The target is the biofilm formation regulator BssR, from Enterobacteriaceae.

Target sequence: MHELRDEALLLQRLGEMHRTLFSTLQICRACGQLSMAESERLRDALFALSAQFRLPGEGVPEQEIVLCQNAAQALSHAALCLMSGPHDCPQWCSVDARKLAACVDELGNVHNALEQASTVTPLD

Starting minibinder sequence: MERMSREEIAEALRAAARRLGLPPEVRGAIVGAIPDENLRAYVSMVERGDPDKVRESLRELLRSARR

Co-folded model of the target and the binder:
Amino acid sequence: MHELRDEALLLQRLGEMHRTLFSTLQICRACGQLSMAESERLRDALFALSAQFRLPGEGVPEQEIVLCQNAAQALSHAALCLMSGPHDCPQWCSVDARKLAACVDELGNVHNALEQASTVTPLD
Amino acid sequence: MERMSREEIAEALRAAARRLGLPPEVRGAIVGAIPDENLRAYVSMVERGDPDKVRESLRELLRSARR
């Protein structure tokens, strides 16, 4: 049961992160920038969640292992979109909204796939 | 500056939505559609962004929040 609980928590966090990134994308479409503090906080959260999806899962079906790897990759791609560049000023991080939109779509697709794999589910 | 309360942020966002010509139901729903961690960033967006793009961003956010 601990394995099911851990998977459900990760799925919930992925959905919350997808919603937050979609909301962040609207800011980037309107302004092209995030504050450096916001980009750093979100980037760090994305990498942390990506690392959790890379941890091995005992008894996880093969299909779900691949989806977790895809989730980790999607989260890392989004974090890379939020990295500051050499031309950013100290207060503002430029964000390519087109690239971030692709990352949001990728996360949404992986979240949906994991959600469906979960509900086919457990013997209980 | 950074010490705006949640209610002060909500009022700033509603006032911005009124200035952008958004209908009353949008103005009432905006704050609930924004994840809490994005609220300050949305205040900055409405102050700094191109008005037409900001209006479309807020409409898109609300479409997503409804479903």

All structures and outcomes described here come from computational prediction, and none has been measured in an experiment.

The first candidate, p.Val46Thr in the binder's third helix, ranks better than the starting design. Threonine keeps valine's branched shape and trades a methyl for a hydroxyl. Neither residue stays in contact with the target, so the interface contacts do not explain the gain. This candidate becomes the running best.

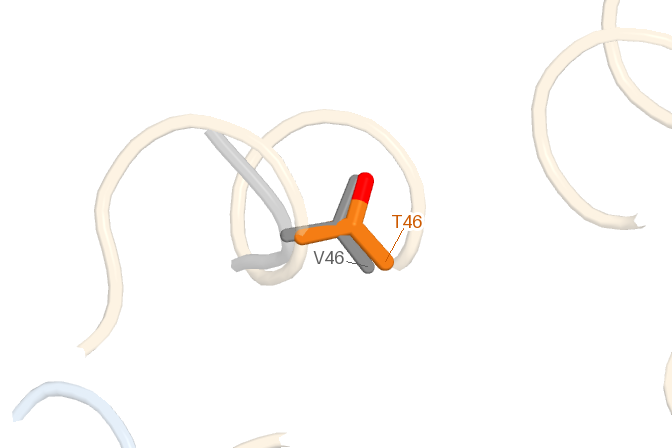
Close-up of p.Val46Thr, using gray for the old side chain, orange for the new and blue for target residues, though none is near enough to appear here. In every panel, a dashed line is a polar contact in that particular model; the discussion ignores those that don't recur across predictions.

With p.Tyr42Phe, also in the third helix, the design ranks far worse. The binder's Tyr42 lies against target Ser23 and Ile27 and hydrogen-bonds to both the side chain and the backbone of Ser23. Phenylalanine keeps the packing but loses that bonding. Since the two residues differ only by a hydroxyl, this group appears to be an important anchor.

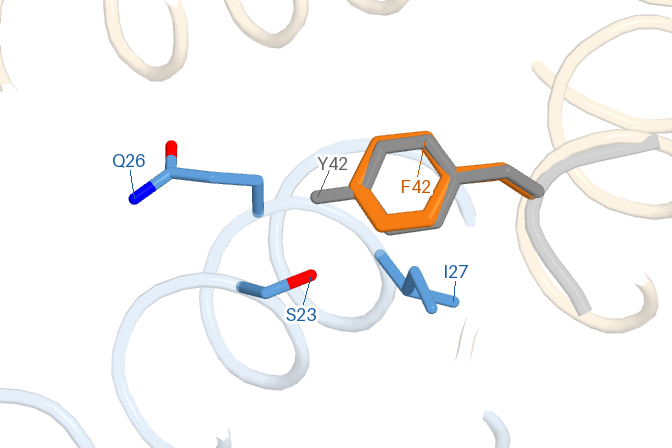
The p.Tyr42Phe substitution with target Ser23, Gln26 and Ile27.

In the fourth helix, p.Leu61Ile is favored by the calculation. Leucine touches target Ser23, whereas isoleucine meets Phe22 as well. Moving the branch closer to the backbone probably presents the same nonpolar bulk in a shape that better suits the phenylalanine ring. Ile61 joins Thr46 in the running best.

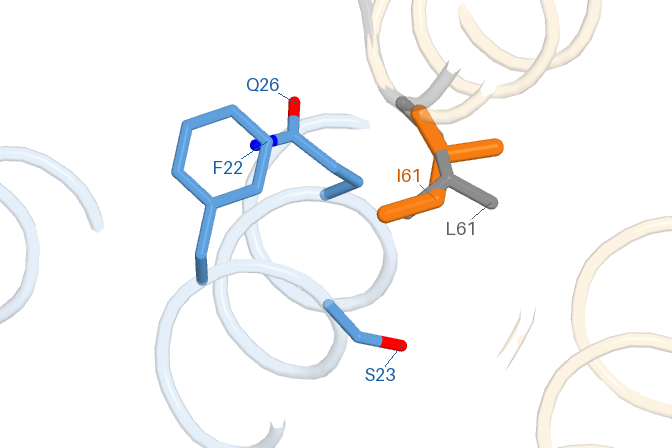
The p.Leu61Ile substitution beside target Phe22, Ser23 and Gln26.

The calculation strongly disfavors p.Arg48Tyr in the third helix. In the running best, binder Arg48 rests against target Cys31 and Trp92, while tyrosine holds no lasting contact with the target. A rigid ring may be unable to follow the path of arginine's long, flexible chain. A hydrogen bond gained between binder Asn38 and target Thr24 does not make up the difference.

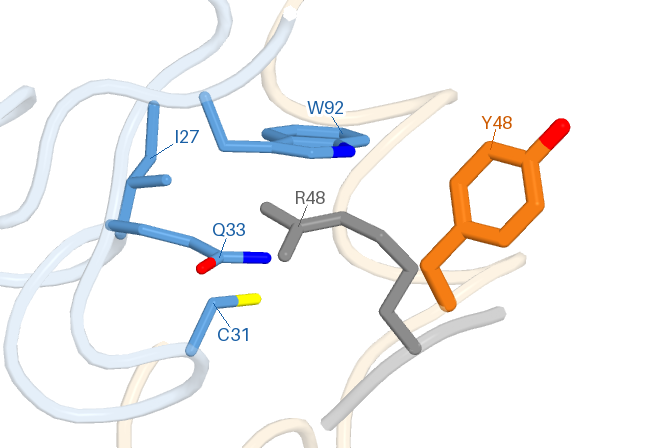
Position 48 in p.Arg48Tyr, with target Ile27, Cys31, Gln33 and Trp92.

Candidate p.Ser57His ranks far worse than the running best. Ser57, in the binder's fourth helix, sits against target Gln26 and hydrogen-bonds to its backbone. With histidine, the binder cannot be placed reliably on the target, so there are no new contacts to interpret. A plausible cause is that the ring needs more room than this close approach allows.

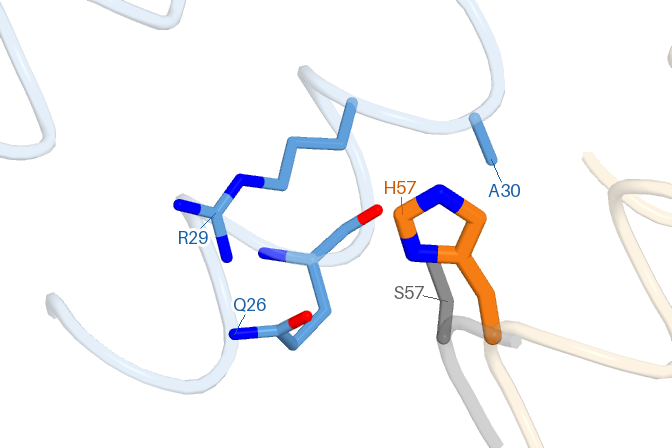
Close-up of p.Ser57His near target Gln26, Arg29 and Ala30.

One turn earlier in that helix, p.Lys53Trp is heavily disfavored. Both lysine and tryptophan lie against target Ala30, so the contacts leave the drop unexplained. The swap removes a positive charge and adds a broad, stiff ring without finding a new partner, and either change could contribute.

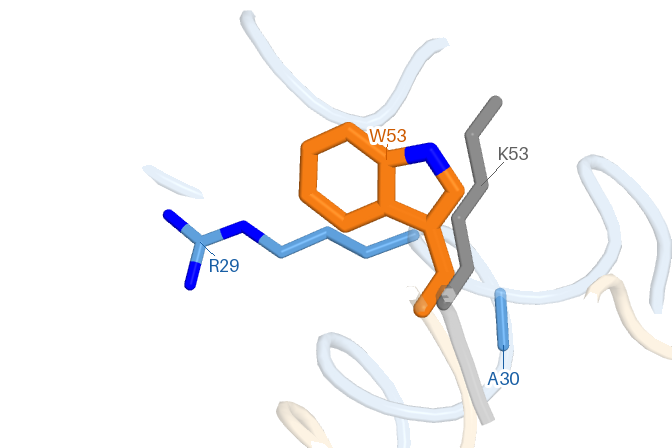
The p.Lys53Trp substitution with target Arg29 and Ala30.

Back in the third helix, p.Arg48Gln ranks worse. Glutamine preserves arginine's contacts with target Cys31 and Trp92, and binder Asn38 again gains a hydrogen bond to target Thr24. Retained packing may be why the loss is smaller than with tyrosine. What glutamine lacks is arginine's length and its flat, positively charged tip, a group that often pairs well with tryptophan rings.

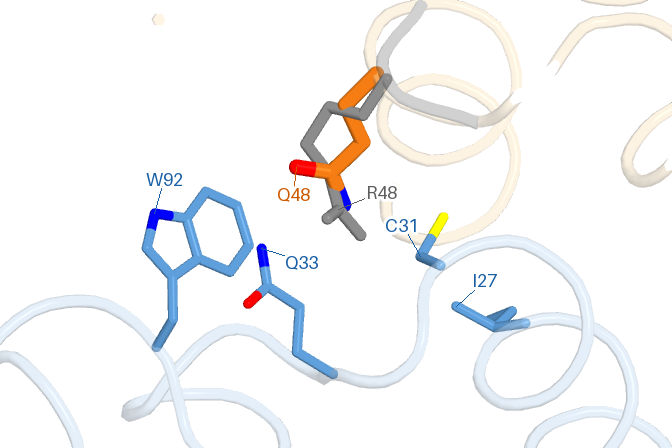
Close-up of p.Arg48Gln among target Ile27, Cys31, Gln33 and Trp92.

The substitution p.Asp50Asn, in the loop between the binder's third and fourth helices, leaves the ranking essentially unchanged. Both side chains only graze target Ala30, which suggests that the negative charge matters little at this edge of the interface. The running best keeps Asp50.

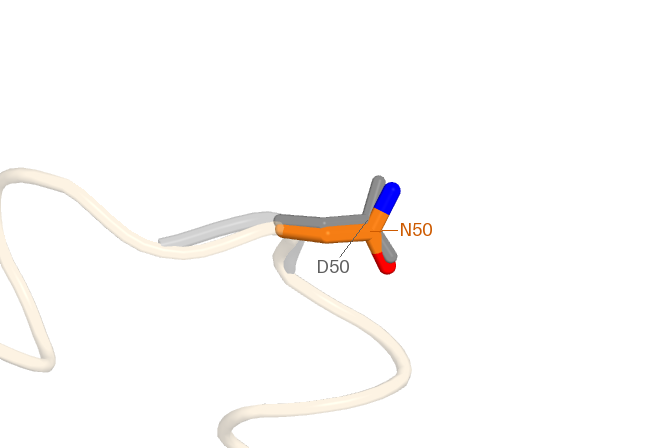
The p.Asp50Asn substitution, with no target residue close enough to be drawn.

Candidate p.Ser57Ala ranks about level with the running best. Alanine still nestles against target Gln26 but cannot make serine's hydrogen bond to its backbone. That bond therefore seems dispensable, and the histidine result looks more like a problem of size. Ser57 stays, since alanine offers no clear gain.

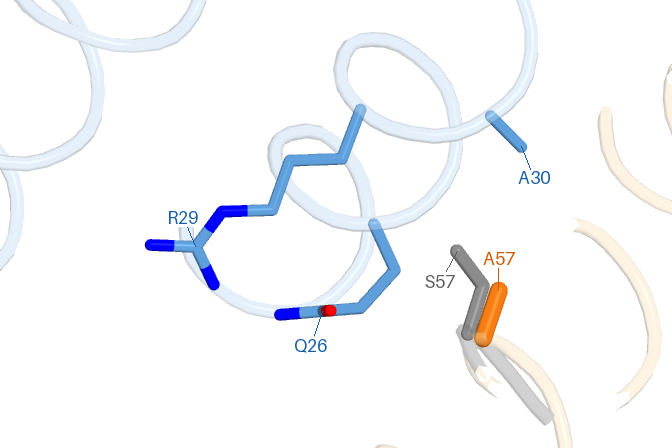
Position 57 in p.Ser57Ala, with target Gln26, Arg29 and Ala30.

Introducing p.Ala41Trp into the third helix makes the design rank far worse. Binder Ala41 only brushes target Ile27 and Glu38, and the tryptophan version yields no trustworthy model of the complex. Light contact need not mean spare room: the large indole probably crowds a spot where a methyl group fits.

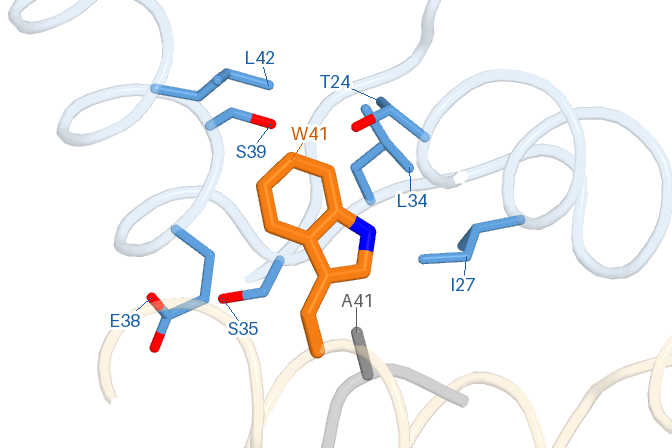
The p.Ala41Trp substitution with target Thr24, Ile27, Leu34, Ser35, Glu38, Ser39 and Leu42.

For p.Arg48Glu, the calculation is strongly unfavorable. Where arginine leans on target Cys31 and Trp92, glutamate loses Cys31 and keeps just a glancing contact with Trp92. It is close to glutamine in size yet fares worse, so its negative charge is a likely liability. Together with the tyrosine result, this points to a preference for a long, flexible, positive side chain.

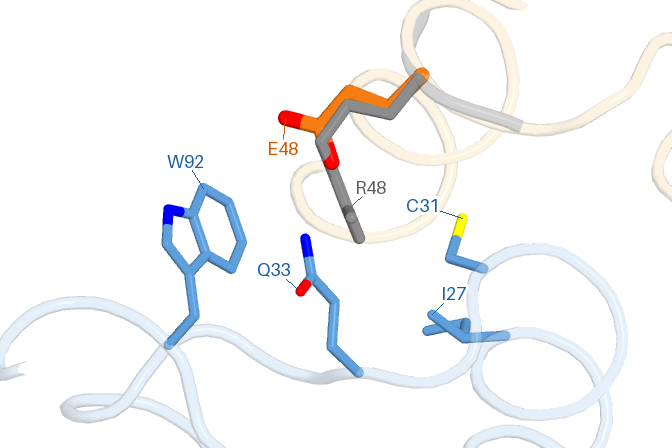
Close-up of p.Arg48Glu with target Ile27, Cys31, Gln33 and Trp92.

In the loop leading into the third helix, p.Pro35Thr ranks far worse. Binder Pro35 presses against target Ser23, but with threonine the binder's placement becomes uncertain. Proline restricts the backbone as well as offering a nonpolar surface, so it may hold this loop in a shape that suits the target.

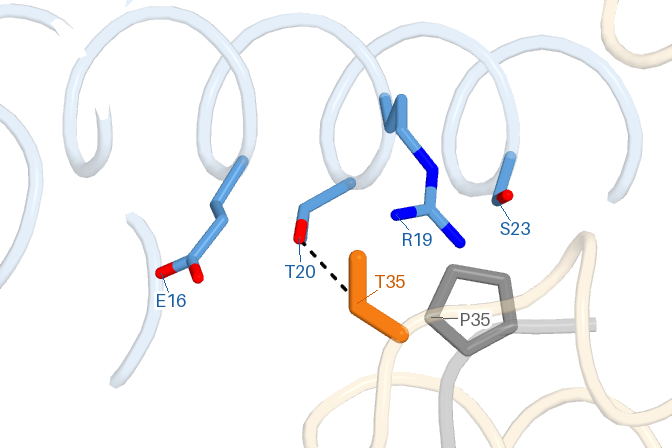
The p.Pro35Thr substitution near target Glu16, Arg19, Thr20 and Ser23.

The calculation disfavors p.Ser57Lys by a wide margin. In place of serine's close fit against target Gln26, lysine gives no dependable arrangement of the two proteins. Flexible lysine and ring-shaped histidine both fare badly while alanine is tolerated, which supports the inference that this position has room only for a small residue.

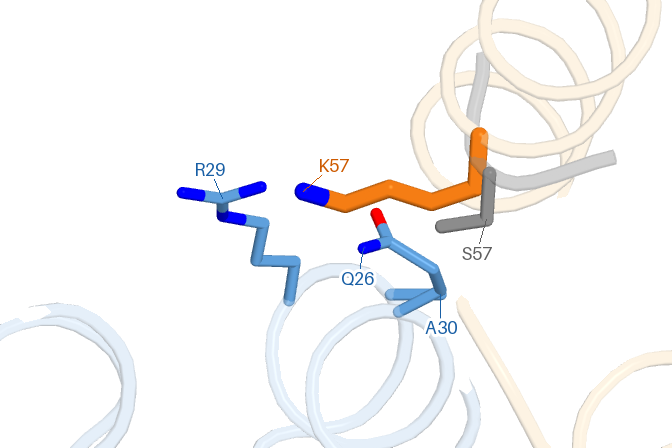
The p.Ser57Lys variant laid onto the earlier design's pose, with target Gln26, Arg29 and Ala30.

Candidate p.Ile61Ser ranks far below the running best. Isoleucine's packing against target Phe22 and Ser23 gives way to faint contact with Phe22 and Gln26. Binder Asn38 gains packing against target Ser23, but this does not compensate. Small, polar serine probably leaves unfilled the space that isoleucine occupies.

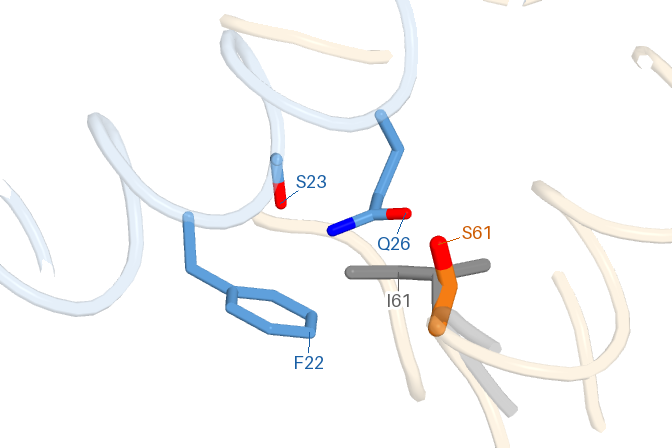
Position 61 in p.Ile61Ser, with target Phe22, Ser23 and Gln26.

At the same position, p.Ile61Met is also strongly disfavored. Methionine retains the contacts with target Phe22 and Ser23 and even reaches Gln26, so lost contacts cannot be the explanation. Across leucine, serine and methionine, the likeliest reading is that the site prefers isoleucine's compact, branched shape, and that being nonpolar is not enough.

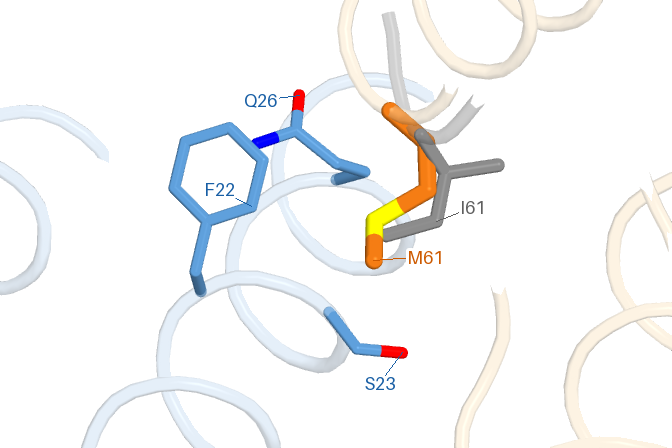
Close-up of p.Ile61Met beside target Phe22, Ser23 and Gln26.

Near the end of the fourth helix, p.Ser64Tyr ranks better. Serine touches only target Phe22. Tyrosine lies against His18, Arg19 and Phe22, and hydrogen-bonds to His18 and to the backbone of Arg19. This end of the interface seems to have room for a ring, along with polar partners for its hydroxyl. Tyr64 is carried into the running best.

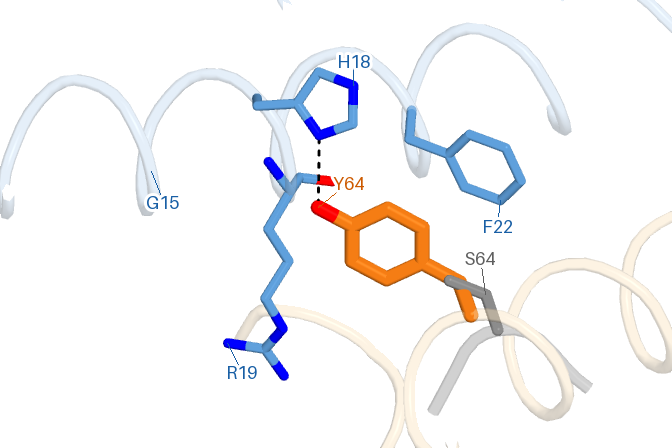
The p.Ser64Tyr substitution with target Gly15, His18, Arg19 and Phe22.

The best design overall is p.Val46Thr + p.Leu61Ile + p.Ser64Tyr. It ranks far better than the starting design, and its interface is predicted with confidence.

Final minibinder sequence: MERMSREEIAEALRAAARRLGLPPEVRGAIVGAIPDENLRAYVSMTERGDPDKVRESLREILRYARR

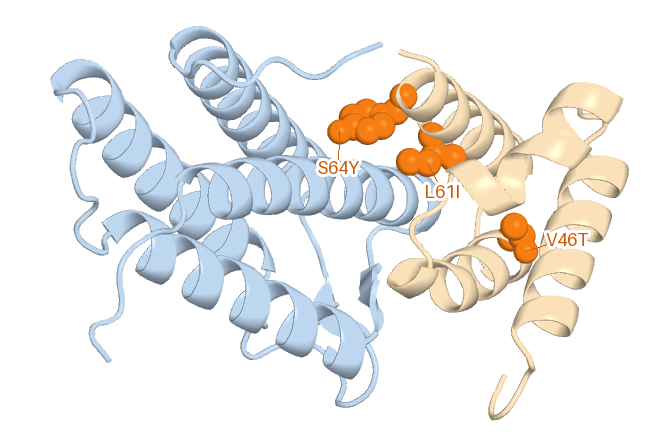
The whole final complex, with the target in pale blue, the binder in pale orange and the side chains that differ from the start as orange spheres.

The predictions favor a binder that follows the target's helical face from His18 to Cys31 and reaches Trp92. Around target Ser23, they favor binder Tyr42 with its hydrogen-bonding hydroxyl, proline at loop position 35, and a compact, branched isoleucine at 61 that also meets target Phe22. Tyrosine at binder position 64 extends the interface to target His18 and Arg19. At the other end, long, positive Arg48 is preferred against target Cys31 and Trp92, and lysine is preferred to tryptophan at 53, beside target Ala30. Threonine is favored over valine at 46, for reasons the contacts do not reveal.

Other modelled contacts are present but untested by substitution. The backbones of binder Gly32 and Ala33 hydrogen-bond to target Arg19, binder Glu37 to target Thr20, and binder Asn38 to target Ser23. Binder Met45 covers target Ile27, Ala30 and Cys31, while binder Glu60 lies along target Phe22 and Gln26.

The calculations favor keeping binder positions 41 and 57 small, with alanine at 41 and serine or alanine at 57, and they tolerate aspartate or asparagine at 50. They argue against bulky residues at 41, 53 and 57, removing the hydroxyl at 42, threonine at 35, a shorter, acidic or aromatic residue at 48, and serine or methionine at 61.